The starting design is a nanobody that lies against a DUF503 domain-containing protein from Chloroflexota, with CDR1 on a helix and CDR2 and CDR3 along a neighbouring strand.

Target sequence: MKVAVCRITLRLHDNRSLKGKRHVVRSLIDRLRHRFDASVAEVGDQDRLKSALIGVAVVNGGARHATDMMDRVVEYAETQLFEADIVDLERELIDLD

Starting nanobody: QVQLVETGGGLVQPGGSLRLSCAASGFRFRFYYMGWARQVPGKGLEWVSYIRISGYAFYQDSVKGRFTISRDNAKSTVYLQMNSLKPEDTAVYYCATGFFGYGGRPQFDSWGQGTQVTVSS

Co-folded model of the target and the binder:
């Protein structure tokens, strides 16, 4: 059993309120959850106006499939961001066999 | 299929400079960390430098201040500018990519063919 995890660092352009940030972040999380079999949550920088940390985890039987799925998650996330950019990724593949 | 192709190696005098290039294909370059390692004669393989997608760069102590890693996401290319070269920098230099693991440690799992750098009078 493989678990792919990723921490996505977002930079939000010109955001000036926590309400505006929450809308961007919640929308992304909801779209990722809907599109993928993934656990997704905001995991840091909740009090920062221009930064957010998003955690993603996916389970797969094979390492290649888990890695490929995470790549698709990150690619899709990029296509769903209009006033934010992905500026960093930390990734790990956990083997529980 | 991940492909990494290094160029820019050669023979150079001590104190000289070289710029290594690594052209990448077969993966989403902008979402991966990139790095350089070298095979020093008689010492084995050692890491040299790596760069995160943010552009944040890390260096082995022996090259800090002399080498600069950079990336160009539009060209899917990573560079290593090597200045003030010393005979001990003589090695085969490899471009690499992989996972950036928990605790900030790179896990290289794909490598190029290497390019020879020789620093000699």
């Amino acid at each position: 059993m493989k678990v792919a995890v990723c921490r996505i660092t977002l930079r939000l352009h010109d955001n000036r309120s926590l309400k505006g940030k929450r809308h961007v972040v919640r929308s992304l999380i909801d779209r990722l959850r809907h599109r993928f079999d993934a656990s997704v949550a905001e995991v840091g920088d909740q009090d920062r106006l221009k930064s957010a940390l998003i955690g993603v985890a996916v389970v797969n039987g094979g390492a290649r499939h888990a890695t490929d799925m995470m790549d698709r998650v990150v690619e899709y996330a990029e296509t769903q961001l209009f006033e934010a950019d992905i500026v960093d990724l930390e990734r790990e593949l956990i083997d529980l066999d | 299929q991940v492909q990494l192709v290094e160029t820019g190696g050669g023979l150079v005098q001590p104190g000289g400079s070289l710029r290594l290039s690594c052209a990448a294909s077969g993966f989403r370059f902008r979402f991966y960390y990139m790095g350089w390692a070298r095979q020093v004669p008689g010492k084995g393989l050692e890491w040299v430098s790596y760069i995160r997608i943010s552009g944040y760069a890390f260096y082995q102590d022996s090259v800090k201040g002399r080498f600069t890693i950079s990336r160009d996401n539009a060209k899917s290319t990573v560079y290593l500018q090597m200045n003030s070269l010393k005979p001990e920098d003589t090695a085969v230099y490899y471009c690499a990519t992989g996972f950036f693991g928990y605790g900030g440690r790179p896990q290289f799992d794909s490598w190029g063919q290497g390019t020879q750098v020789t620093v000699s009078s």

Numbering runs sequentially along each chain and follows no antibody scheme. In CDR1, Arg28, Arg30, Phe31 and Tyr32 face an acidic helical surface carrying the target's Asp71, Glu75 and Glu78. In CDR2, Arg52 forms salt bridges with the target's Asp88 and Glu90, while CDR3 makes backbone hydrogen bonds to the target's Arg91 and Glu92.

Nothing here is measured: every structure and outcome is a computed prediction. Each step mutates the nanobody and is compared with the parent sequence, the best design so far.

## Step 1

Q: Phe31 packs on the target's Val74, Glu75, Glu78 and Leu89, while Phe100 and Tyr102 make backbone hydrogen bonds to its Arg91 and Glu92. Where does Phe31Leu/Phe100Thr/Tyr102Phe land relative to the starting design?

A: Above it in predicted binding, so it becomes the parent sequence. Leu31 keeps most of the packing, and the backbone bonds survive. Phe102 now lies against the target's Val5, Cys6, Arg7, Glu90 and Glu92. Dropping the hydroxyl may let the ring settle there, though the three mutations share the credit.

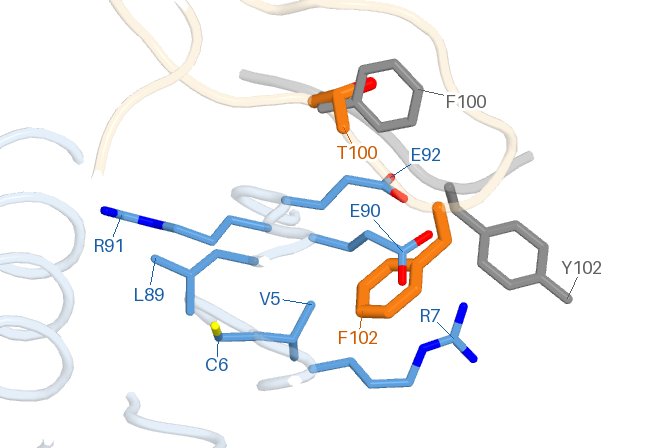
Tyr102Phe and Phe100Thr near the target's Val5, Arg7, Arg91 and Glu92, with old side chains gray, new ones orange and target residues blue. Throughout, dashed lines are the polar contacts of just the one model drawn; a bond that most other predictions lack is treated as absent in the text.

## Step 2

Q: Tyr32 hydrogen-bonds to the target's Asp71 and Glu75, Ile53 packs on its Val87 to Leu89, and Phe99 on its Arg91. Which way does Tyr32Ala/Ile53Trp/Phe99Thr shift predicted affinity?

A: Sharply downward, and the variant cannot be placed on the target with confidence. Removing two aromatic contacts while adding bulk against the strand is a plausible cause.

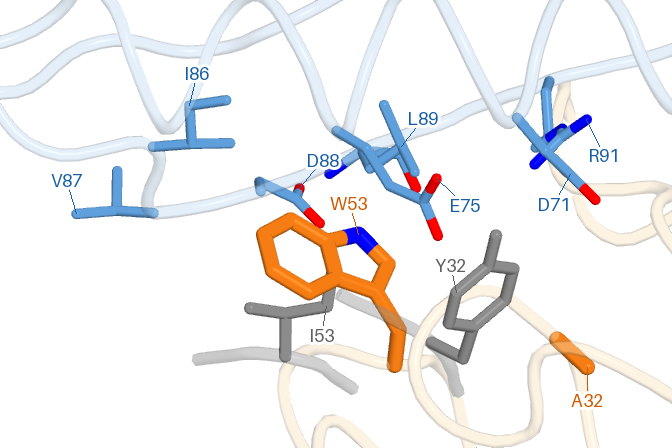
Ile53Trp and Tyr32Ala with the target's Asp71, Glu75 and Val87 to Leu89.

## Step 3

Q: Arg52 pairs with the target's Asp88, Ser54 grazes its Val87, and Gly101 bonds backbone to backbone with its Arg91. Would Arg52His/Ser54Asp/Gly101Tyr bind better or worse than the parent sequence?

A: Worse, by prediction. His52 trades the salt bridge for a hydrogen bond, and Tyr101 loses the backbone link. Exchanging a positive charge for a nearby negative one probably suits this acidic strand poorly.

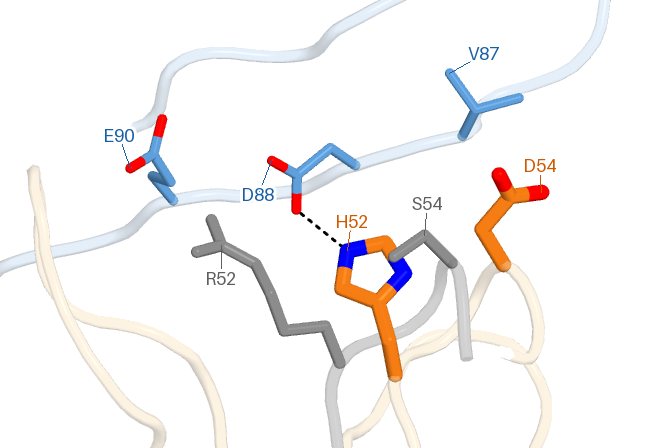
Arg52His and Ser54Asp beside the target's Val87, Asp88 and Glu90.

## Step 4

Q: Arg30 pairs with the target's Glu78 and bonds to its Ile86 backbone. Tyr33 bonds to target Asp88 and Leu89, and Phe99 packs on target Arg91. Is Arg30Ile/Tyr33Ser/Phe99Met neutral?

A: No, it is predicted to be detrimental. Met99 still packs, but Ile30 only brushes Glu78, Ser33 makes no lasting contact, and the nanobody's Leu31 loses its packing. Without the arginine's charge, CDR1 may sit more loosely.

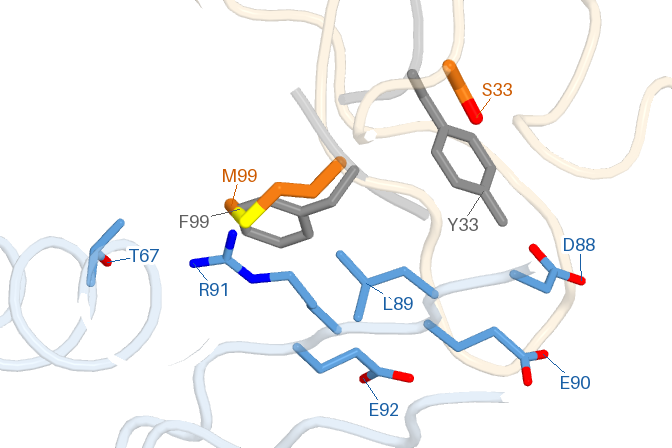
Phe99Met and Tyr33Ser with the target's Asp88, Leu89 and Arg91.

## Step 5

Q: Ser54 grazes the target's Val87, Phe99 packs on its Arg91, and Asp109 pairs with its Arg64. Does Ser54Phe/Phe99Tyr/Asp109Gln compromise binding?

A: Yes, modelled binding is weaker. Phe54 packs on target Val87 and Asp88, and Tyr99 also reaches target Glu92. However, the Arg64 salt bridge goes and Leu31 slips off target Glu78 and Leu89, losses that may outweigh the new packing.

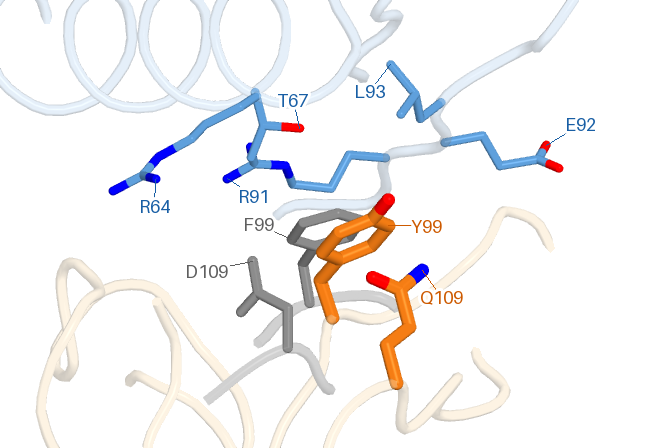
Phe99Tyr and Asp109Gln near the target's Arg64, Arg91 and Glu92.

## Step 6

Q: Arg30 and Asp109 pair with the target's Glu78 and Arg64, and Leu31 packs on its Glu75, Glu78 and Leu89. Where does Arg30Met/Leu31Trp/Asp109Gln land relative to the parent sequence?

A: Far below it in predicted binding. Trp31 reaches the target's Val74 and Ile86, but both salt bridges vanish, as does Tyr32's bond to Glu75. Methionine offers length without charge, and the large indole may displace its neighbours.

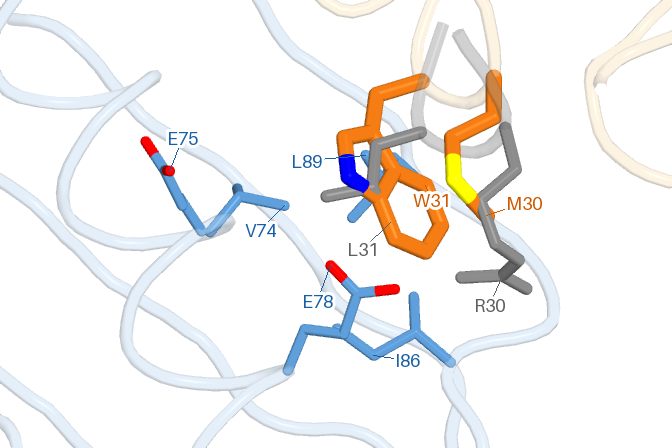
Leu31Trp and Arg30Met against the target's Val74, Glu78, Ile86 and Leu89.

## Step 7

Q: Phe99 packs on the target's Arg91, Gln107 brushes its Glu92, and Asp109 pairs with its Arg64. Which way does Phe99Tyr/Gln107Glu/Asp109Glu shift affinity?

A: Neither way; predicted affinity is about the same, and the parent sequence stays. Tyr99 keeps the packing, while neither glutamate holds the target firmly. The Arg64 salt bridge therefore looks dispensable and may not explain the previous two results.

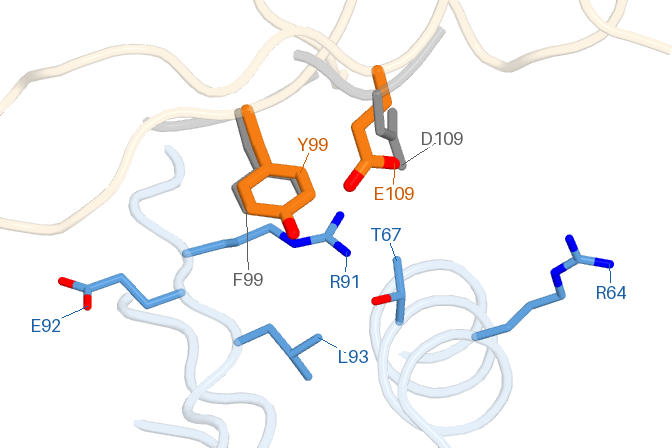
Phe99Tyr and Asp109Glu near the target's Arg64, Thr67 and Arg91.

## Step 8

Q: Arg30 holds the target's Glu78 and Ile86, Phe102 covers the patch around its Val5 and bonds to its Glu92, and Gln107 brushes that glutamate. Would Arg30His/Phe102Tyr/Gln107Asn bind better or worse?

A: It is expected to bind worse. His30 keeps only a hydrogen bond to Glu78, Tyr102 loses target Cys6 and Glu92, and Asn107 has no stable partner. This fits a preference for a hydroxyl-free ring at 102, although the lost salt bridge could equally be responsible.

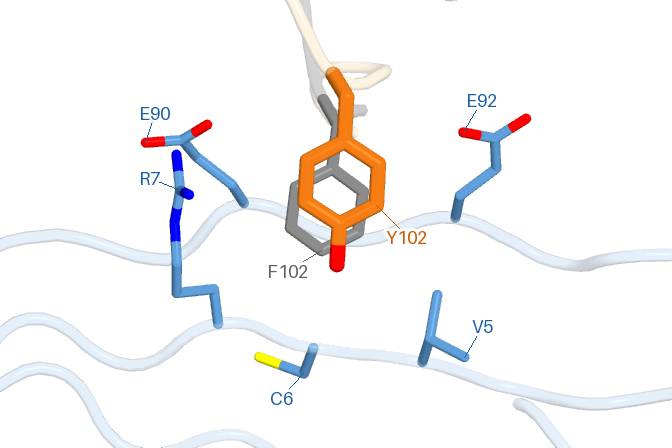
Phe102Tyr beside the target's Val5, Cys6, Arg7, Glu90 and Glu92.

## Step 9

Q: Arg28 and Arg30 both pair with the target's Glu78, Arg28 also packs on its Glu75, and Tyr32 bonds to its Asp71 and Glu75. Is Arg28Leu/Arg30Pro/Tyr32Met neutral?

A: No, it is predicted to be strongly detrimental. Leu28 still packs on Glu75, but Pro30 and Met32 lose hold of the target. These nonpolar side chains cannot bond to the helix's carboxylates, which likely explains the fall.

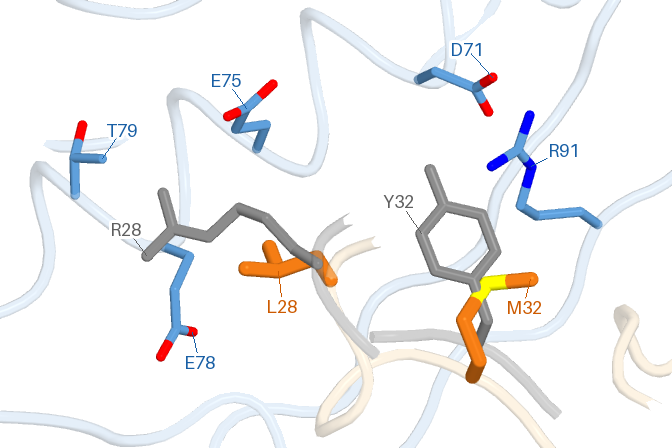
Arg28Leu and Tyr32Met facing the target's Asp71, Glu75 and Glu78.

## Step 10

Q: Arg28 and Arg30 share the target's Glu78, and Thr100 bonds through its backbone to target Arg91. Does Arg28Lys/Arg30Thr/Thr100Tyr compromise binding?

A: Yes, predicted binding drops. Lys28 and Tyr100 preserve the old contacts, whereas Thr30 scarcely reaches Glu78 and Tyr32 loses target Glu75. Suspicion falls on position 30, since a positive charge at 28 apparently cannot make up for it.

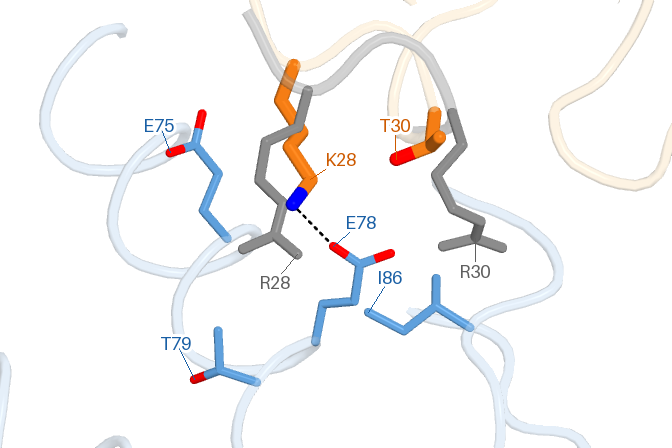
Arg28Lys and Arg30Thr with the target's Glu75, Glu78 and Ile86.

## Step 11

Q: Arg28 contacts the target's Glu75 and Glu78, Tyr33 bonds to its Asp88 and Leu89 backbone, and Thr100 to its Arg91 backbone. Where does Arg28Thr/Tyr33Asp/Thr100Val land?

A: Above the parent sequence in predicted binding, and all three mutations carry forward. Thr28 and Val100 touch only lightly, and Asp33 sits near the like-charged Asp88, so their own contacts do not explain the gain. The benefit may be indirect: the nanobody's Arg52 now bonds to the Leu89 backbone, and its Ser54 packs on Asp88.

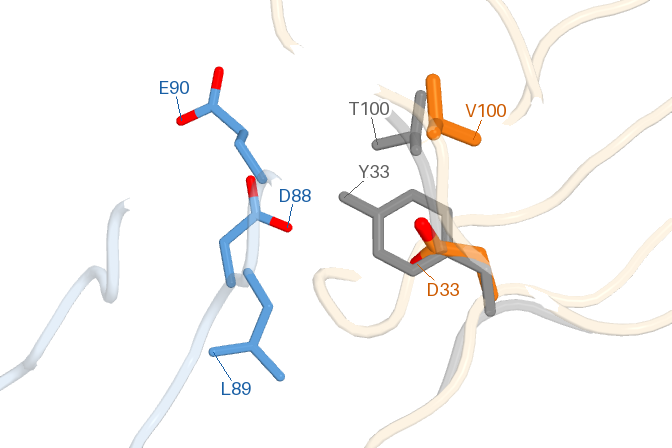
Thr100Val and Tyr33Asp beside the target's Asp88, Leu89 and Glu90.

## Step 12

Q: Arg30 holds the target's Glu78 and Ile86, Leu31 packs between the helix and target Leu89, and Ile53 lies on target Val87 to Leu89. Which way does Arg30Asn/Leu31Arg/Ile53His shift affinity?

A: Steeply downward, by prediction. Asn30 lets go, although Arg31 takes over the Glu78 salt bridge and His53 bonds to Asp88 and Leu89. Those new bonds probably fail to repay the cost of putting polar groups where aliphatic side chains packed.

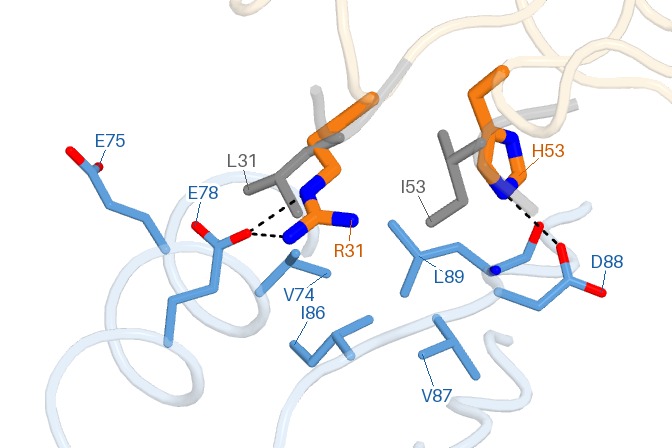
Leu31Arg and Ile53His with the target's Glu78, Ile86, Asp88 and Leu89.

## Step 13

Q: Arg30 pairs with the target's Glu78, Ile53 packs along its strand, and Phe102 rests on its Val5, Arg7, Glu90 and Glu92. Would Arg30Tyr/Ile53Phe/Phe102Arg bind better or worse?

A: Worse, as modelled, and the nanobody shifts on the target. Tyr30 bonds to Glu78 and Phe53 still packs, but Arg102 loses the ring's contacts and approaches the positive Arg7. Despite its glutamates, this patch seems to prefer a nonpolar partner.

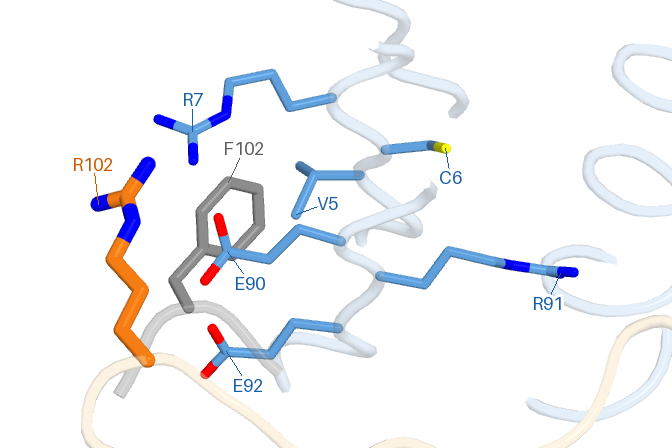
Phe102Arg near the target's Val5, Arg7, Glu90 and Glu92.

## Step 14

Q: Thr28 brushes the target's Glu75, Ser54 packs on its Asp88, and Phe99 on its Arg91. Is Thr28Leu/Ser54Val/Phe99Leu neutral?

A: No, the predicted loss is large. Leu99 keeps Arg91, but Val54 moves to target Val87, Leu28 meets target Asp71, and Leu31 abandons Glu75 and Glu78 for Asp71 too. CDR1 appears to slide along the helix, though which mutation drives this is unclear.

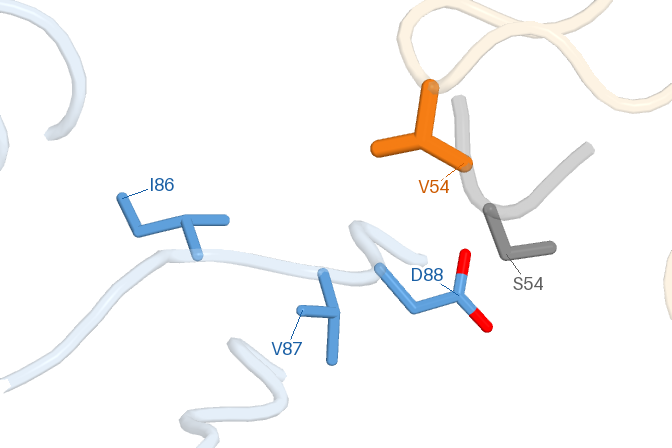
Ser54Val beside the target's Ile86, Val87 and Asp88.

## Step 15

Q: Ile53 packs on the target's Val87 to Leu89, Phe99 on its Arg91, and Gln107 skims its Glu92 and Leu93. Does Ile53Val/Phe99Tyr/Gln107Val compromise binding?

A: No, it is predicted to strengthen binding, and this becomes the parent sequence. Val53 packs only on Asp88, Tyr99 spans Arg91 and Glu92, and Val107 makes no steady contact. Tyr32 gains packing on target Asp71 and a bond to Glu75. Since Phe99Tyr brings no gain in steps 5 and 7, the accompanying mutations likely matter; the smaller Val53 may let the loops seat better.

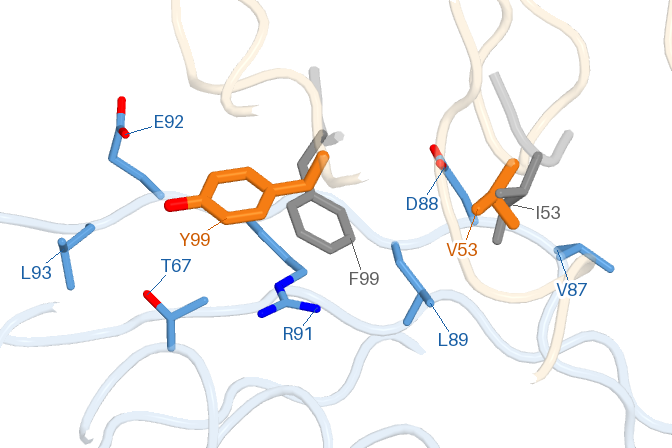
Ile53Val and Phe99Tyr with the target's Asp88, Arg91 and Glu92.

## Step 16

Q: Thr28 grazes the target's Glu75, Tyr32 engages its Asp71 and Glu75, and Arg52 holds its Asp88 and Leu89 backbone. Where does Thr28Lys/Tyr32Asn/Arg52His land?

A: Far below the parent sequence in predicted binding, with no reliable placement on the target. Shortening both Tyr32 and Arg52 probably weakens the grip on helix and strand at once.

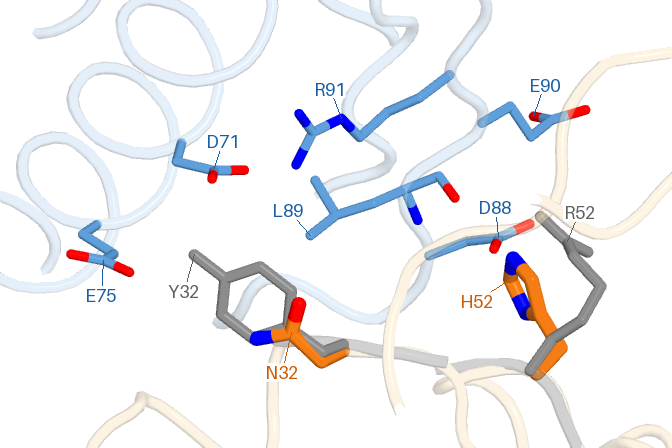
Arg52His and Tyr32Asn, laid onto the parent sequence's pose, with the target's Asp71, Glu75, Asp88 and Leu89.

## Step 17

Q: Arg30 pairs with the target's Glu78, Ser54 packs on its Asp88, and Gly101 lightly touches its Arg91 and Glu92. Which way does Arg30Phe/Ser54Gly/Gly101Ser shift affinity?

A: Strongly downward, by prediction. Phe30 packs on target Glu75 and Glu78, and Ser101 on Glu92, but Gly54 and Val53 both lose Asp88. A ring cannot complement a carboxylate's charge, which likely contributes.

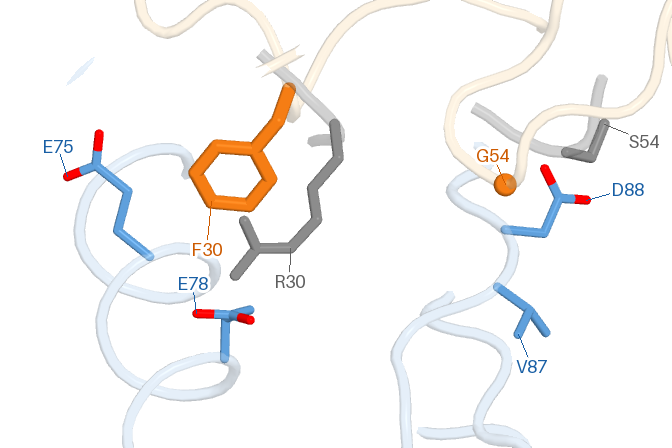
Arg30Phe and Ser54Gly near the target's Glu75, Glu78, Val87 and Asp88.

## Step 18

Q: Leu31 packs on the target's Glu75, Glu78, Ile86 and Leu89, while Arg52 and Ser54 both engage its Asp88. Would Leu31Phe/Arg52Thr/Ser54Glu bind better or worse?

A: Much worse, by prediction, and no convincing complex emerges. Phe31 is accommodated in the starting design, so CDR2 is the likelier cause: it loses its salt bridge and gains a negative charge near Asp88.

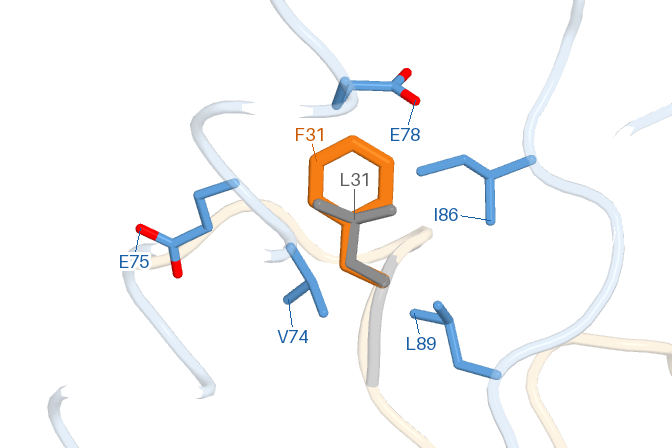
Leu31Phe, laid onto the parent sequence's pose, with the target's Glu75, Glu78, Ile86 and Leu89.

## What this target wants

The best design comes from step 15. It has a confidently modelled interface and is predicted to bind far better than the start, carrying Arg28Thr/Phe31Leu/Tyr33Asp/Ile53Val/Phe99Tyr/Phe100Val/Tyr102Phe/Gln107Val.

Final nanobody: QVQLVETGGGLVQPGGSLRLSCAASGFTFRLYDMGWARQVPGKGLEWVSYIRVSGYAFYQDSVKGRFTISRDNAKSTVYLQMNSLKPEDTAVYYCATGYVGFGGRPVFDSWGQGTQVTVSS

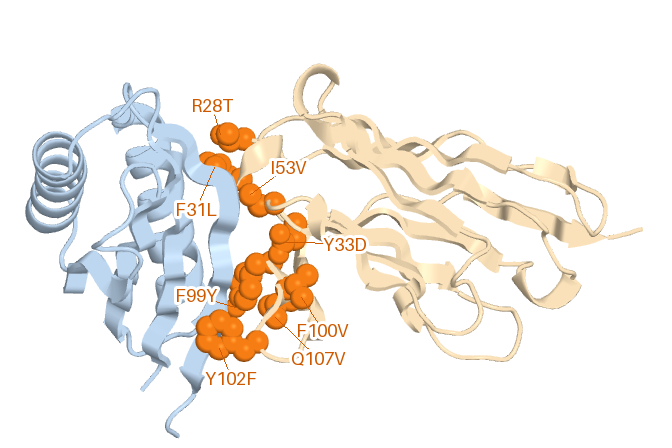
The final complex, with the target pale blue, the nanobody pale orange and side chains that differ from the start as orange spheres.

Because mutations always come in groups, each preference is an inference. The predictions favor arginines at nanobody positions 30 and 52, paired with the target's Glu78 and Asp88, and a tyrosine at 32 to engage its Asp71 and Glu75. Every variant that replaces one of these fares worse.

They also favor a moderate aliphatic side chain at 31, between helix and strand, and compact Val53 and Ser54 against the target's Asp88. In CDR3 they favor an aromatic at 99 on the target's Arg91, and phenylalanine at 102 over its Val5, Glu90 and Glu92. The salt bridges from nanobody positions 28 and 109 appear optional.

The predictions argue against bulky rings at 53, acidic or larger side chains at 54, positive charge at 31 or 102, and trading either key arginine for extra packing.